Biochemist: A glutamate on one of the target's helices stands out in the starting model, where two arginines and a tyrosine from an antibody Fv converge on it. The target is a SAM-dependent methyltransferase from a Gammaproteobacteria bacterium.

Its sequence is: MIADFNDAFHRHKQDCQILYEEKRWANADHLAGLAAECGLKAVMMALGMPVDKKSGSPRSKKYRVHLPAIWNAFQQFVANTHGAILALHLSTPSPFAHPHVWHVAQRYEPQSNFTKAVVDDHLEGLKEVENVYNRAKLAGFI

The starting Fv is: VH: EVQLVESGGGLVQPGGSLRLSCAASGFTFTDNTAHWVRQSPGKGLEWVARIIMNVGYSRYADSVKGRFTISADTSKNTAYLQMNSLRAEDTAIYYCSRNRVMYPRGFAYWGQGTLVTVSS VL: DIQMTQSPILLSASVGDRVTITCRASQDEDNDLAWYQQRTNGSPRLLIYSGSNLYSGVPSRFSGSRSGTDFTLTISSLQPEDEADYYCQQDAEGQYTFGAGTKVEIK

Structural biologist: That is target E22. Every structure and outcome here comes from prediction, with no binding measurements behind it. Numbering runs sequentially along each chain, without an antibody numbering scheme.

Biochemist: I'm tempted to drop VH T33S from the panel. Would that mean missing a better binder?

Structural biologist: No, it is predicted to bind about the same. This CDR-H1 threonine only grazes target E21, and serine, a methyl group smaller, makes no lasting contact. There seems little to lose, and the parent sequence keeps threonine.

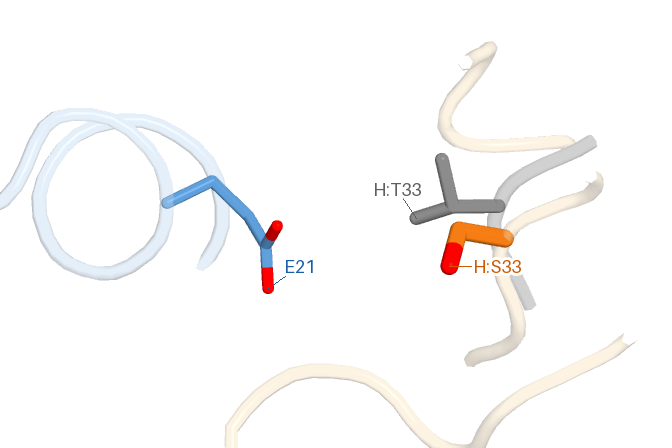
VH T33S near target E21, with the old side chain gray, the new one orange and target residues blue. In every panel, a dashed line is a polar contact in that particular model; the description keeps to bonds found in a majority of the models.

Biochemist: Would a mutant combining VH Y103F, VL G51A and VL Y96F bind more weakly than the parent sequence, or more strongly?

Structural biologist: More strongly, the prediction says. In CDR-H3, VH 103 rests against target K127 with or without its hydroxyl. VL 51 stays off the target, VL 96 gives up a faint touch on target E21, and VL D32 loses its salt bridge to target K116. These contacts don't explain the gain, and no single edit can take the credit. All three enter the parent sequence.

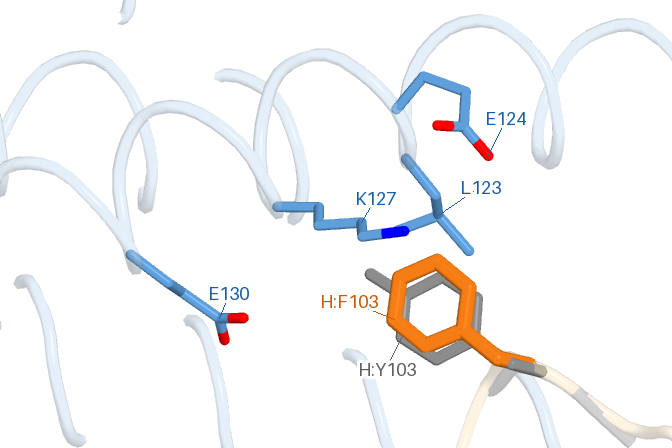
VH Y103F with target L123, E124, K127 and E130.

Biochemist: Assuming a mutant with VH V55I, Y57H and M102H were built, would it beat the parent sequence?

Structural biologist: Probably not; it is expected to fall far short. In the parent sequence, VH V55 lies against target Q14 and I18, and VH Y57 against target I18 and E22. VH M102 nestles among target C16, Q17, Y20 and L123. The mutant cannot be placed reliably on the target. Polar histidines may suit these partly greasy surfaces poorly, but the three effects can't be separated, and none of the edits is kept.

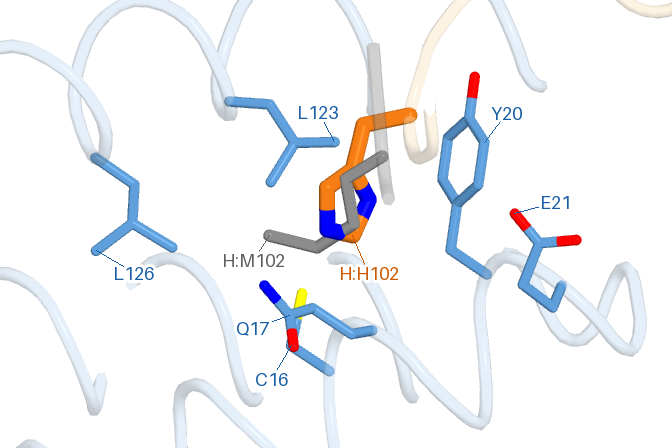
VH M102H with target C16, Q17, Y20, E21, L123 and L126.

Biochemist: Would I miss a better binder by skipping VL D30N?

Structural biologist: No, modelled binding hardly changes. The CDR-L1 aspartate leans on target K116, whereas the neutral asparagine just brushes target K23. Neither that contact nor the charge appears essential. Aspartate stays.

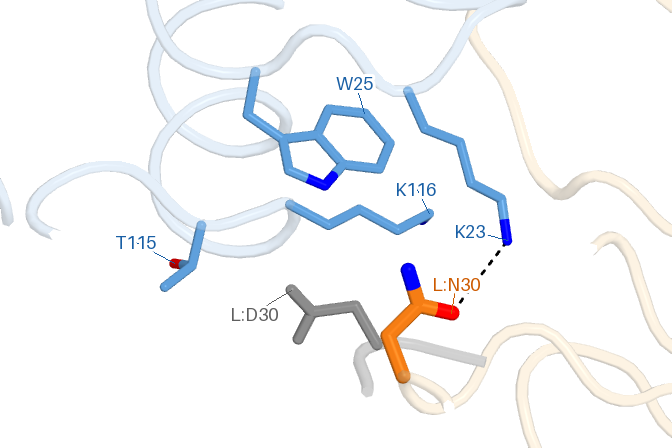
VL D30N with target K23, W25, T115 and K116.

Biochemist: Does VH F103Q weaken binding or strengthen it?

Structural biologist: Probably neither; the predictions are roughly equal. Glutamine lies along target K127 as phenylalanine does, so that contact apparently needs no ring. Elsewhere, VL D30 trades its contact with target K116 for a salt bridge to target K23. The parent sequence is unchanged.

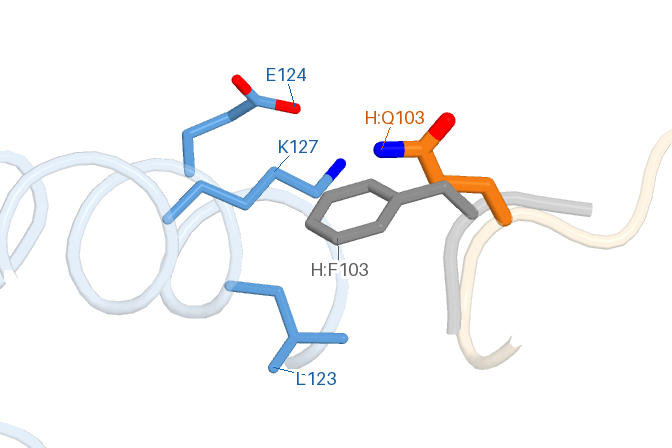
VH F103Q with target L123, E124 and K127.

Biochemist: If VH F103S were built, would it outdo the parent sequence?

Structural biologist: Probably not; they come out even in the model. Serine loses the contact with target K127 and only skims target Y20 and E21. Also gone are the salt bridge from VH R50 to target E21, the hydrogen bond from VH Y57 to target E22, and the VL D30 contact with target K116. Why these losses cost so little is unclear. Phenylalanine remains.

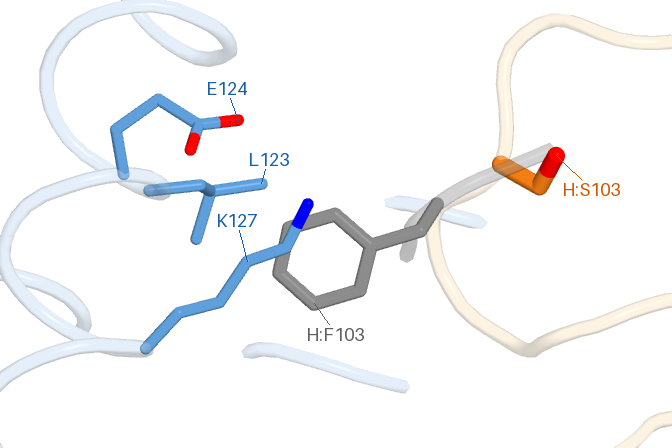
VH F103S with target L123, E124 and K127.

Biochemist: Suppose I leave out VH Y57N. Am I passing up a better binder?

Structural biologist: No, drop it; predicted binding declines sharply. The CDR-H2 tyrosine covers target I18 and E22 and hydrogen-bonds to that glutamate. With asparagine, no convincing complex emerges. Since the VH F103S mutant tolerates losing the hydrogen bond, I suspect the ring's broad packing matters more, and a short amide can't supply it.

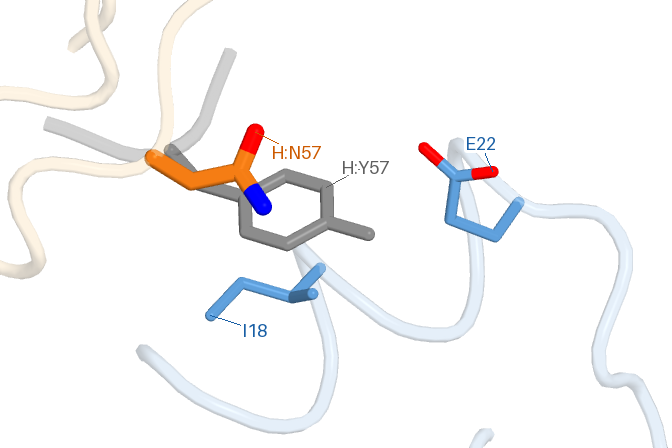
VH Y57N with target I18 and E22.

Biochemist: Would VH R59Y bind more weakly than the parent sequence, or more strongly?

Structural biologist: Much more weakly, by prediction. This CDR-H2 arginine presses against target E22 and forms a salt bridge with it, while the mutant has no dependable binding mode. Tyrosine can donate a hydrogen bond but lacks the positive charge, which plausibly matters beside two adjacent target glutamates. Arginine is retained.

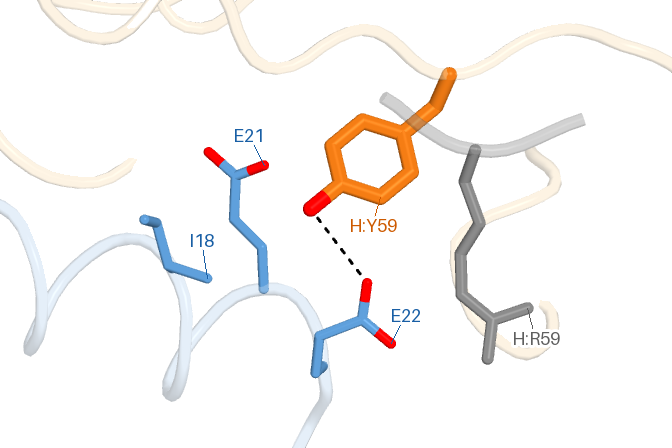
VH R59Y with target I18, E21 and E22.

Biochemist: Assuming VL D91E were made, would it come out ahead?

Structural biologist: Probably not; the computed result is a tie. Either acid at this CDR-L3 position sits against target K23 and makes a backbone hydrogen bond with it. Such a bond need not depend on side-chain length, which may be why the extra methylene is tolerated. VL D30 again switches from target K116 to K23. The edit isn't carried forward.

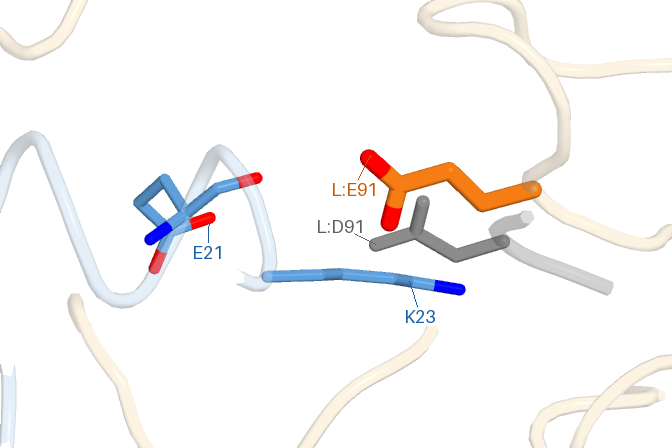
VL D91E with target E21 and K23.

Biochemist: I'm inclined to cut VL G94P. Would that cost me a better binder?

Structural biologist: No, cut it; binding is expected to fall steeply. The glycine has no persistent target contact, yet with proline the model finds no trustworthy docking, so direct contacts don't account for it. Glycine permits backbone angles that proline forbids, and CDR-L3 may need that freedom to take its shape.

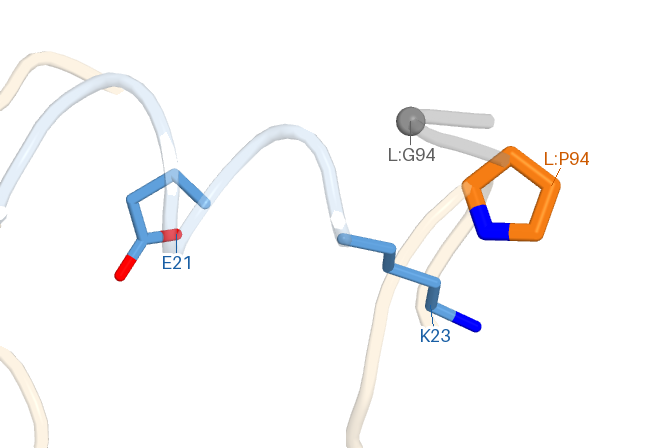
VL G94P with target E21 and K23.

Biochemist: Which way does VH M102F go, weaker or stronger?

Structural biologist: Stronger, most likely, going by the model. Phenylalanine occupies methionine's place among target C16, Q17, Y20 and L123, and neighbouring VH F103 gains contacts with target D120 and E124. The backbone hydrogen bond to target E21 disappears, as does packing by VL D30 on target K116 and VL D91 on target K23. My inference is that a larger, rigid, nonpolar ring fills this space between helices better. The edit joins the parent sequence.

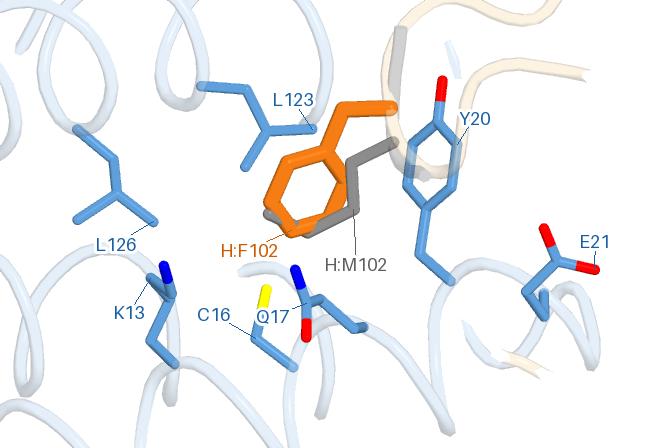
VH M102F with target K13, C16, Q17, Y20, E21, L123 and L126.

Biochemist: If someone built VH D31G, would it beat that parent sequence?

Structural biologist: Probably not; its predicted binding is far worse. The CDR-H1 aspartate now forms a salt bridge with target K13, although it also sits near the like-charged target E130. Glycine engages neither, and new contacts from VL D30, D32 and D91 to target K23 don't compensate. The salt bridge may outweigh the repulsion, or glycine may loosen the loop. Aspartate is kept.

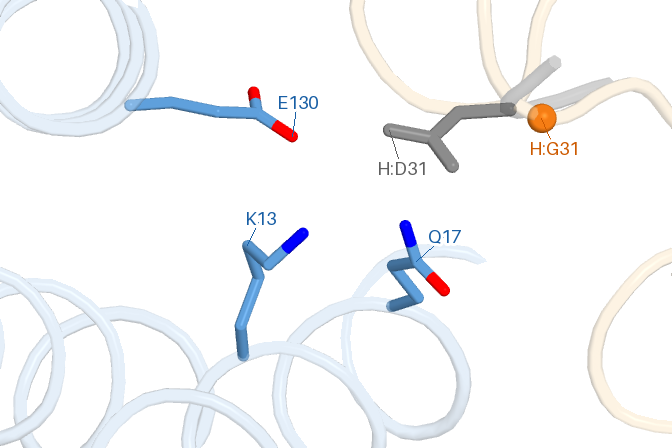
VH D31G with target K13, Q17 and E130.

Biochemist: Would dropping VL D30W mean overlooking a better binder?

Structural biologist: No, expected binding is about the same. The aspartate by now only just reaches target K23. Tryptophan settles against target K23 and W25, but VL D91 loses its backbone hydrogen bond to that lysine. These changes may cancel, or the position may matter little, as the asparagine mutant also suggests. The parent sequence stands.

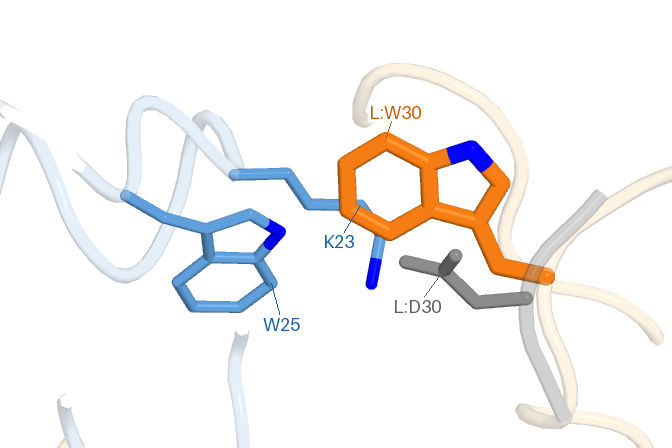
VL D30W with target K23 and W25.

Biochemist: Would VH A108D make binding weaker or stronger?

Structural biologist: Stronger, according to the prediction. Neither residue at this CDR-H3 position holds a contact with the target. The gains appear in CDR-H2: VH R50 now packs against target E21, VH I52 reaches target Q17, and VH N54 makes a backbone hydrogen bond with target Q14. The effect looks indirect, perhaps through loop shape or how the Fv sits. The edit is carried forward.

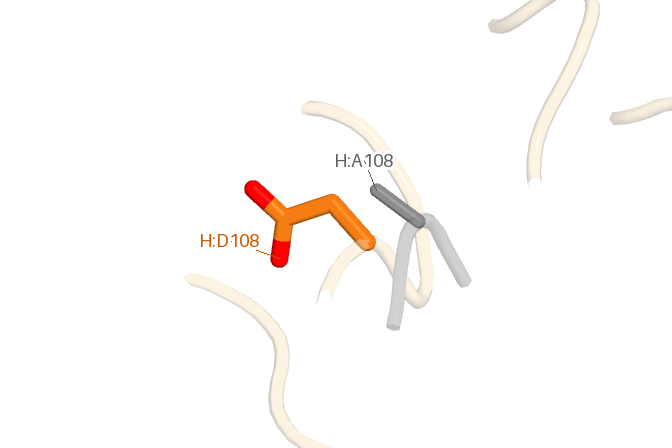
VH A108D, with no target residue close enough to be drawn.

Biochemist: Which design is best overall?

Structural biologist: The one carrying VH M102F, Y103F and A108D with VL G51A and Y96F, which is predicted to bind far better than the start and has a confidently modelled interface.

Its sequence is: VH: EVQLVESGGGLVQPGGSLRLSCAASGFTFTDNTAHWVRQSPGKGLEWVARIIMNVGYSRYADSVKGRFTISADTSKNTAYLQMNSLRAEDTAIYYCSRNRVFFPRGFDYWGQGTLVTVSS VL: DIQMTQSPILLSASVGDRVTITCRASQDEDNDLAWYQQRTNGSPRLLIYSASNLYSGVPSRFSGSRSGTDFTLTISSLQPEDEADYYCQQDAEGQFTFGAGTKVEIK

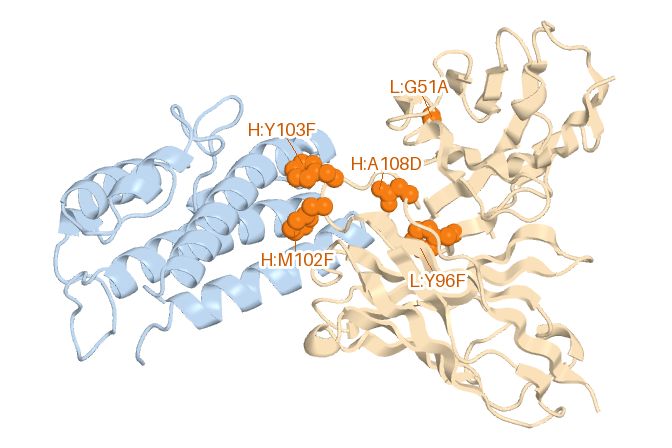
The whole final complex, with the target pale blue, the binder pale orange and side chains that differ from the start as orange spheres.

Biochemist: So what does this target want from a binder?

Structural biologist: The predictions favor a grip on its helices made mainly by VH. At VH 102, they prefer phenylalanine to methionine against target C16, Q17, Y20 and L123. They favor tyrosine at VH 57 over target I18 and E22, arginine at VH 59 pairing with target E22, and aspartate at VH 31 pairing with target K13. Aspartate at VH 108 seems to help from a distance. VH R50 adds salt bridges and VH I52, V55, V101 and P104 add packing, though no mutant isolates their contributions.

VH 103, VL 30 and VL 91 tolerate the single edits tried, without gaining from them. The predictions argue against shrinking VH 57 to asparagine, removing the charged side chains at VH 31 or 59, putting proline at VL 94, or combining VH V55I with histidines at VH 57 and 102.